# Fitting a nanobody to the helices of a response regulator

The surface we examined was a largely nonpolar patch of helices and an adjoining loop on a response regulator from the Telluria group. The binder covering it was a nanobody. All structures and binding outcomes described here were computed, not measured.

Target sequence: MSTHILILDDDPDVATAARLLLRRRHEQVVTLCDPAALPALLAQGPDAVPDVVLLDLNFTPGFIDGAEGLALLDLLLAQTSPPAVIAMTAYADVPLAVAALQRGAGDFITKPWDNARLVAAVDQALARRAARRTR

Starting nanobody: QVQLVESGGGLVQPGGSLRLSCVDSRSTSDVYLANWYRQAPGKERELVAALIRDGSPAYADSVKGRFTISRDNAKNTVYLQMRDLKPEDTAVYYCNLLYLGPGGYNPWGQGTQVTVSS

This is the structural model for those sequences.
Amino acid sequence: MSTHILILDDDPDVATAARLLLRRRHEQVVTLCDPAALPALLAQGPDAVPDVVLLDLNFTPGFIDGAEGLALLDLLLAQTSPPAVIAMTAYADVPLAVAALQRGAGDFITKPWDNARLVAAVDQALARRAARRTR
Amino acid sequence: QVQLVESGGGLVQPGGSLRLSCVDSRSTSDVYLANWYRQAPGKERELVAALIRDGSPAYADSVKGRFTISRDNAKNTVYLQMRDLKPEDTAVYYCNLLYLGPGGYNPWGQGTQVTVSS
């Protein structure tokens, strides 16, 4: 089975940039720009659940404190075989990144990102998830 | 703390219908996402239906066309209408609500048993 990476970010330019970078290493990199599509994807069954999710915490313009992104994080972590989640935040939202880590995100990346850092974060997330599945 | 109470489960013959209810006792109602999960004995919990605020409902393929999730915001109640029930639908059904707000409180209820006996 190929690795499944999901990028959930409402900015299509950001999602495309991340996808193009990660496609160099992974065959299945999917983007979703609409948070309403996430429940439908998860409802397709356990095989549709990604291995890694890059989750933008700052979805809706004008949304204060990123509560929508944190709710989506909680949805992802409620799955029986949850993906590893890498939170993505704007630089100014350090408290939001801390909240995501406290809720169980495995890592975070600030936007704009360093390409090497993003690739390393994904590789580390995949390695940890693979270890959980073999236990 | 938030107290979720699921109700409406029971014993039903194949082809029957049940309507599950999930009542949140708090009057504050910034529910972002309402979920129904089920867990049969010895199996993993699975997502059955989800309703995001201002979005279309989502369903597992195994229940699509037979189950309907809905929400009554005035009563702070989430429903799961189940029709054409099958023995494989036998499980404990759990409601889970995801709120917008501080603290990340995402309550689960104790569940309601649905048994479809051939």

Residues are numbered sequentially along each chain, not by an antibody scheme. On one side of the patch, the nanobody's CDR2 and framework Leu47 covered the target's stretch from Pro35 to Ala43. On the other, CDR1 and CDR3 met the helix running from Ala67 to Ala78, while framework residues held the target's loop at Gln79 and Thr80. This design was our first lead.

## 1. Position 33

Relative to the starting design, the variant with proline in place of the nanobody's Leu33 was predicted to bind worse. This CDR1 leucine had rested against the target's Leu75, and the variant had no reliable docking position. Proline offers less reach and restricts the backbone, either of which could have disturbed the fit.

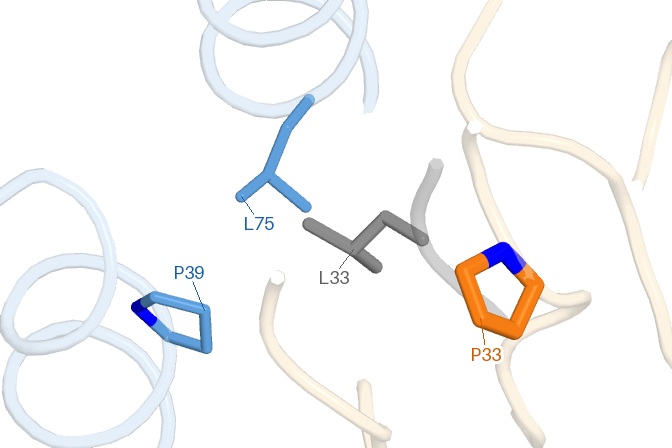
Proline in place of Leu33, overlaid on the earlier pose, with the old side chain gray, the new one orange and target Pro39 and Leu75 blue. In every panel, a dashed line is a polar contact in that particular model; the description keeps to bonds found in a majority of the models.

## 2. Positions 58, 59 and 106

Our model suggested that phenylalanine in place of Ala58, valine in place of Tyr59 and tyrosine in place of Asn106 together hindered recognition of the target. In CDR2, Ala58 had sat against target Pro39 and Ala40, while Tyr59 only grazed Ala43. In CDR3, Asn106 had hydrogen-bonded to target Asp74. No convincing pose emerged. Crowding at position 58 or loss of that hydrogen bond was plausible, but we could not separate them.

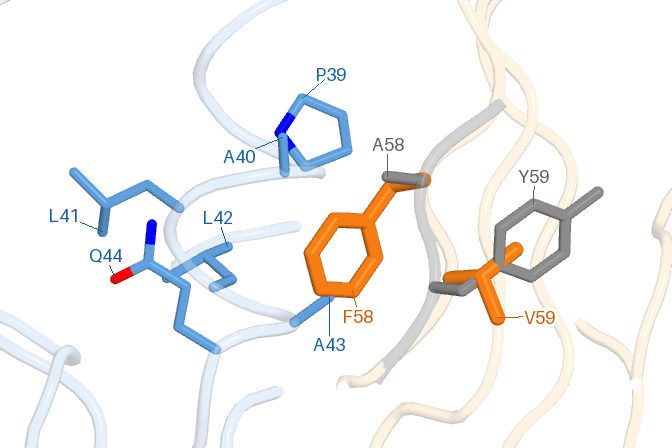
Phenylalanine in place of Ala58 and valine in place of Tyr59, overlaid on the earlier pose beside target Pro39 through Gln44.

## 3. Position 52

The predicted effect on affinity of threonine in place of Ile52 was detrimental. The CDR2 isoleucine had lain against target Pro35 and Ala36, and the variant could not be placed with confidence. Threonine is smaller and more polar, so perhaps it removed nonpolar contact that this particular design relied on.

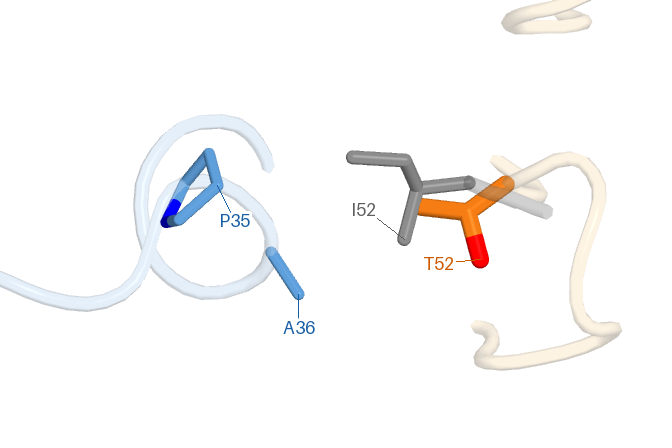
Threonine in place of Ile52, near target Pro35 and Ala36.

## 4. Positions 52, 59 and 98

Compared with the current lead, a variant with tyrosine in place of Ile52, isoleucine in place of Tyr59 and aspartate in place of Leu98 was expected to bind worse. Its pose was uncertain. Leu98, in CDR3, had covered target Ala71 and Leu75, so aspartate would have put a charge on nonpolar surface, near the like-charged Asp74. That was one suspect, and a bulky ring beside target Pro35 and Ala36 was another.

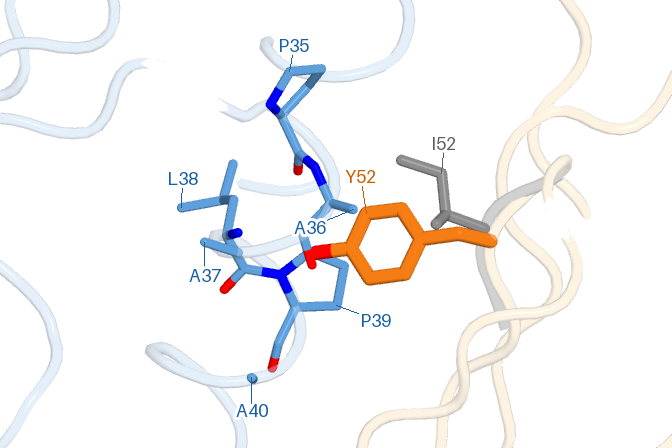
Tyrosine in place of Ile52, overlaid on the earlier pose beside target Pro35 through Ala40.

## 5. Positions 32, 35 and 50

Modelling suggested that histidine in place of Tyr32, leucine in place of Asn35 and tyrosine in place of Ala50 jointly impaired recognition. The nanobody's Tyr32 had spanned target Glu68, Ala71 and Leu72, its Asn35 had brushed Leu75, and its Ala50 had met Pro39. Again no dependable pose appeared. Shrinking one ring and adding bulk elsewhere may have spoiled the fit, though no single substitution could be blamed.

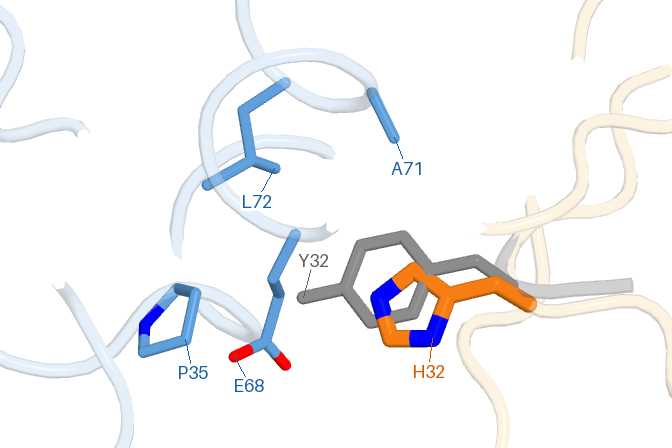
Histidine in place of Tyr32, overlaid on the earlier pose near target Glu68, Ala71 and Leu72.

## 6. Positions 28, 33 and 56

For isoleucine in place of Thr28, phenylalanine in place of Leu33 and threonine in place of Ser56, the computed effect on affinity was strongly beneficial. All three were carried into the new lead.

Where Leu33 had reached only target Leu75, Phe33 also touched Pro39, Ala71 and Leu72, bridging the two sides of the patch with a broad nonpolar ring. Elsewhere, the nanobody's Ile52 picked up target Pro39, and the backbone of its Gly101 gained a hydrogen bond to target Arg103. Positions 28 and 56 made no lasting contact before or after. The ring was therefore the likeliest contributor, although this trial did not isolate it.

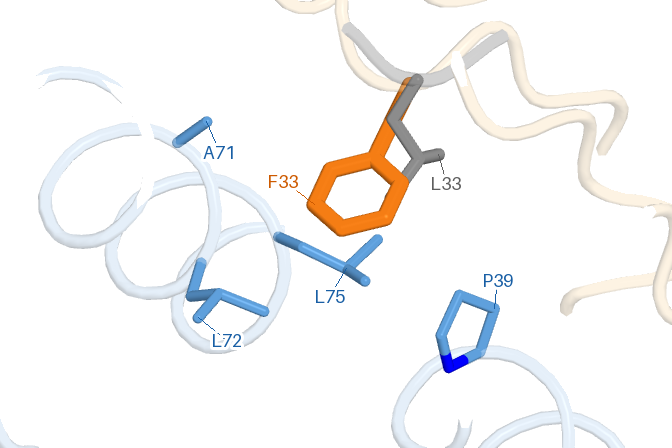
Phenylalanine in place of Leu33, among target Pro39, Ala71, Leu72 and Leu75.

## 7. Positions 32, 33 and 98

Relative to the current lead, histidine in place of Tyr32, histidine in place of Phe33 and valine in place of Leu98 were together predicted to make binding far worse. Tyr32 had covered target Glu68 and Ala71, Phe33 the nonpolar centre, and Leu98 both Asp74 and Leu75. All three side chains became smaller, and the docking became unreliable. We inferred that their combined coverage mattered, and that polar histidine might suit the centre poorly.

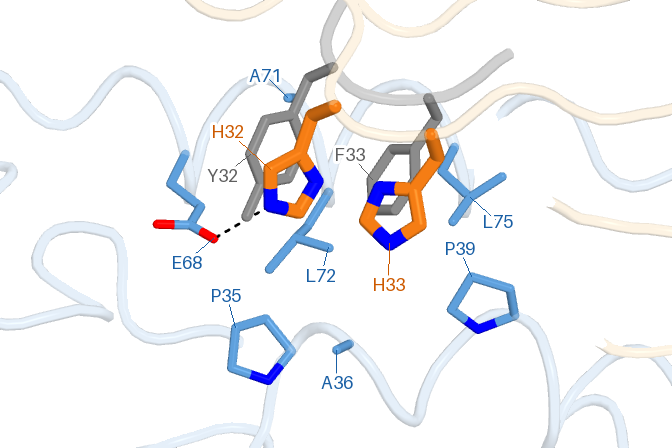
Histidines in place of Tyr32 and Phe33, with target residues including Pro39, Glu68, Ala71, Leu72 and Leu75.

## 8. Position 35

Our model suggested that leucine in place of Asn35, this time alone, severely hindered recognition. The asparagine had made only glancing contact with target Leu75, yet the variant had no trustworthy pose. The contacts did not explain so large an effect; asparagine may have supported the nanobody's own structure.

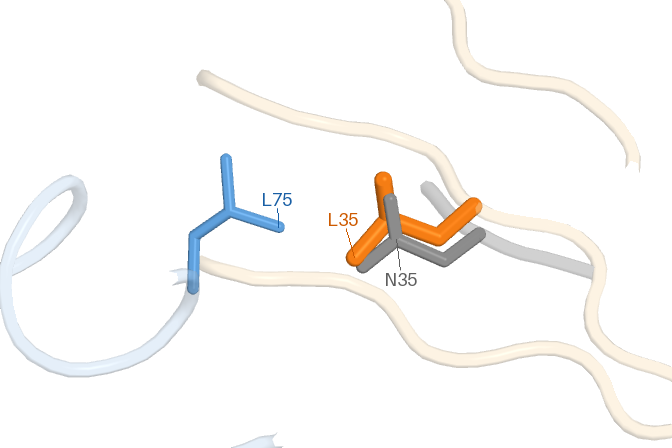
Leucine in place of Asn35, near target Leu75.

## 9. Position 100

The expected effect on affinity of tyrosine in place of Leu100 was detrimental. Both side chains lay against target Ala67, so the contacts gave no clear reason. The larger ring found no new partner at this CDR3 position.

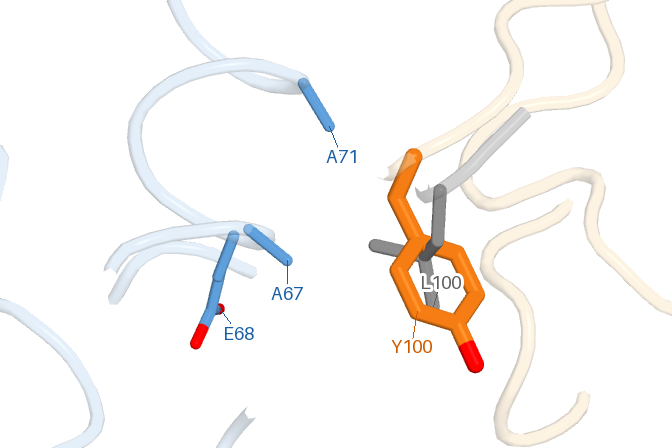
Tyrosine in place of Leu100, beside target Ala67, Glu68 and Ala71.

## 10. Position 52

Against the current lead, the variant with threonine in place of Ile52 was predicted to bind better, and it was kept. Isoleucine had touched target Ala36 and Pro39. Threonine retained only Ala36, but the nanobody's Thr56 now settled against that alanine too.

Notice that the same substitution had been unfavorable in trial 3, before positions 28, 33 and 56 changed. Perhaps, with Phe33 covering Pro39, a smaller residue became affordable and let CDR2 move closer. Its value evidently depended on the surrounding design.

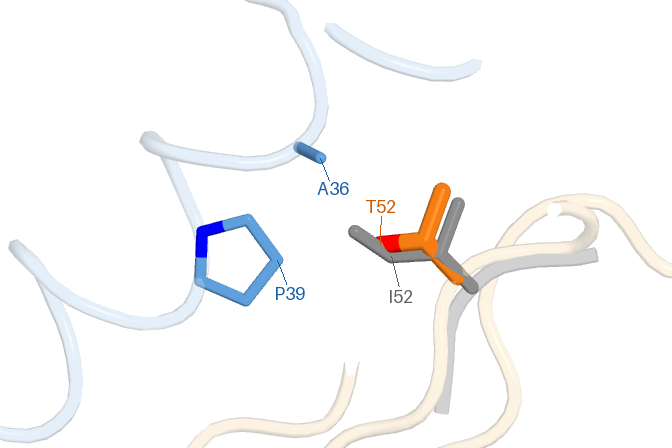
Threonine in place of Ile52, beside target Ala36 and Pro39.

## 11. Position 98

The model suggested that isoleucine in place of Leu98 enhanced recognition, and this variant became the current lead. Isoleucine preserved the contacts with target Asp74 and Leu75 and added Ala71. Because it matches leucine in size but branches closer to the backbone, the gain probably came from a better shape against the helix.

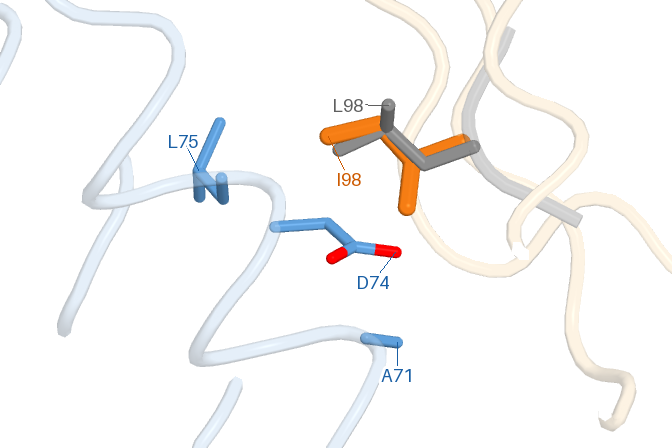
Isoleucine in place of Leu98, against target Ala71, Asp74 and Leu75.

## 12. Position 34

With serine in place of Ala34, essentially no effect on affinity was expected. Neither side chain made sustained contact with the target, which was consistent with a small change being tolerated. The lead kept its alanine.

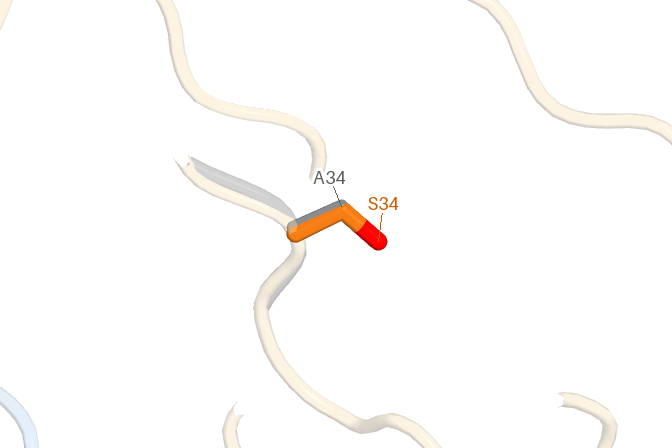
Serine in place of Ala34, with no target residue close enough to show.

## 13. Positions 29, 31 and 54

Relative to the current lead, a variant combining phenylalanine in place of Ser29, isoleucine in place of Val31 and glycine in place of Asp54 was predicted to bind worse. The two CDR1 positions stayed clear of the target, and glycine lost Asp54's faint touch on target Ala36. So little changed at the interface that the cause remained unclear, though altered loop shape or flexibility was possible.

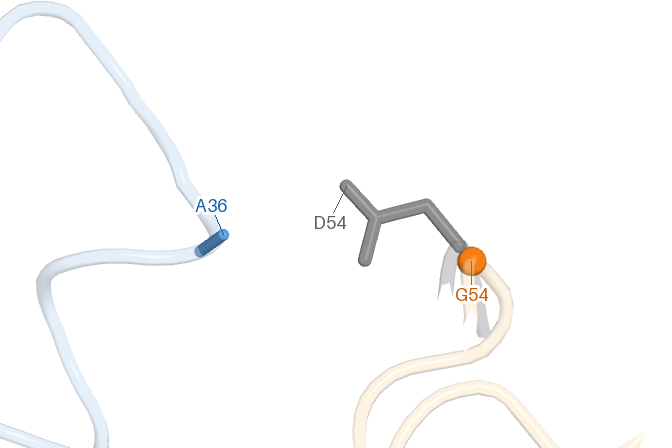
Glycine in place of Asp54, near target Ala36.

## 14. Position 33

Our model suggested that alanine in place of Phe33 hindered recognition. The ring's contacts with target Pro39, Ala71, Leu72 and Leu75 disappeared, and alanine made no steady ones. The nanobody's Tyr32 picked up Leu72 and its Thr52 shifted to Pro39, while both Thr52 and Thr56 left Ala36. The neighbours apparently could not compensate, and this lone substitution supported a real role for the ring.

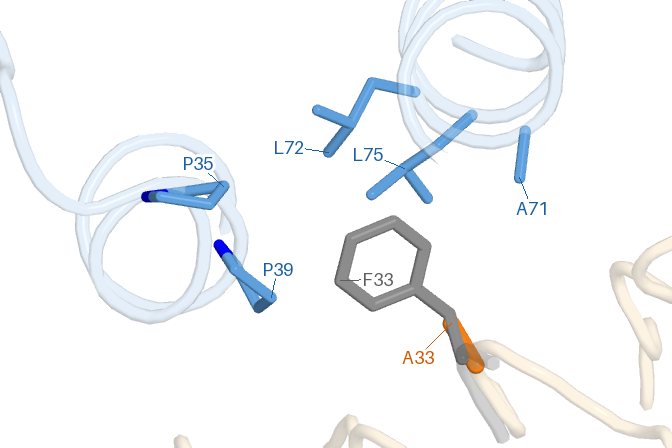
Alanine in place of Phe33, with target Pro35, Pro39, Ala71, Leu72 and Leu75.

## 15. Position 101

The predicted effect on affinity of serine in place of Gly101 was negligible. The hydrogen bond to target Arg103 persisted, presumably because it used the backbone, which serine also supplies. The lead retained glycine.

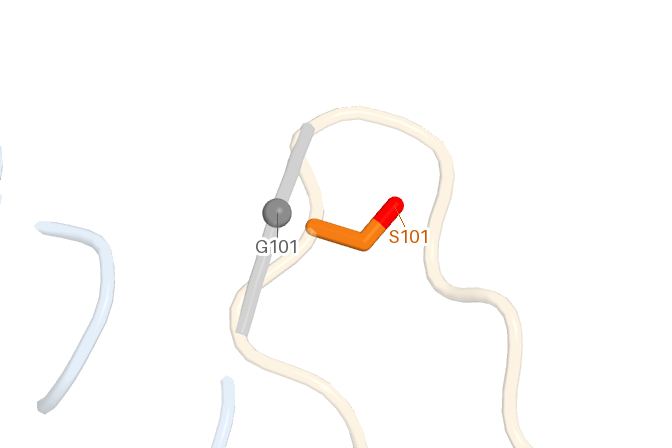
Serine in place of Gly101, with no target residue drawn.

## What this target wanted from a binder

The best design came from trial 11 and carried Ile28, Phe33, Thr52, Thr56 and Ile98. It had a confidently modelled interface and was predicted to bind far better than the start.

Final nanobody: QVQLVESGGGLVQPGGSLRLSCVDSRSISDVYFANWYRQAPGKERELVAALTRDGTPAYADSVKGRFTISRDNAKNTVYLQMRDLKPEDTAVYYCNLIYLGPGGYNPWGQGTQVTVSS

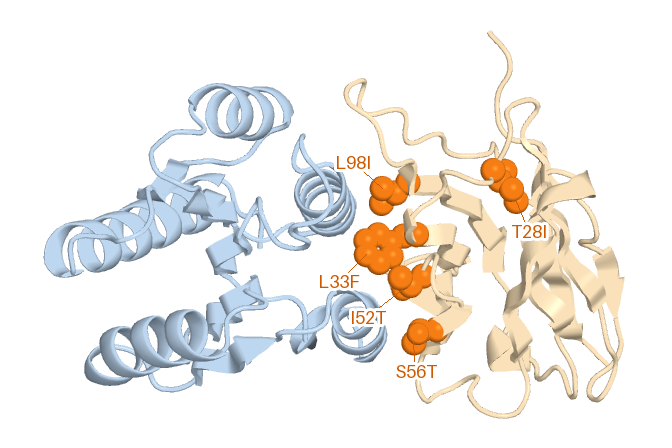
The final complex, with the target pale blue, the nanobody pale orange and the side chains that differ from the start as orange spheres.

The predictions favored a large nonpolar ring at nanobody position 33, bridging target Pro39 and the Ala71, Leu72 and Leu75 surface. Beside it, they preferred isoleucine at 98 and leucine over tyrosine at 100. Threonine at 52 suited target Ala36, but only in the design already carrying Ile28, Phe33 and Thr56.

The nanobody's Tyr32, Leu47, Ala50 and Ala58 completed the packing, though none was tested alone. Around the rim, its Tyr37 hydrogen-bonded to target Gln79, Arg45 to Ala78 and Thr80, Asn106 to Asp74, and the backbone of Gly101 and Pro102 to Arg103.

The predictions argued against proline or alanine at 33 and leucine in place of Asn35. More tentatively, because these came in combinations, they discouraged histidine at 32 or 33, aspartate or valine at 98, and bulky rings at 50, 52, 58 or 106. Overall, they favored a well-filled nonpolar centre, compact CDR2 side chains and hydrogen bonds at the edges.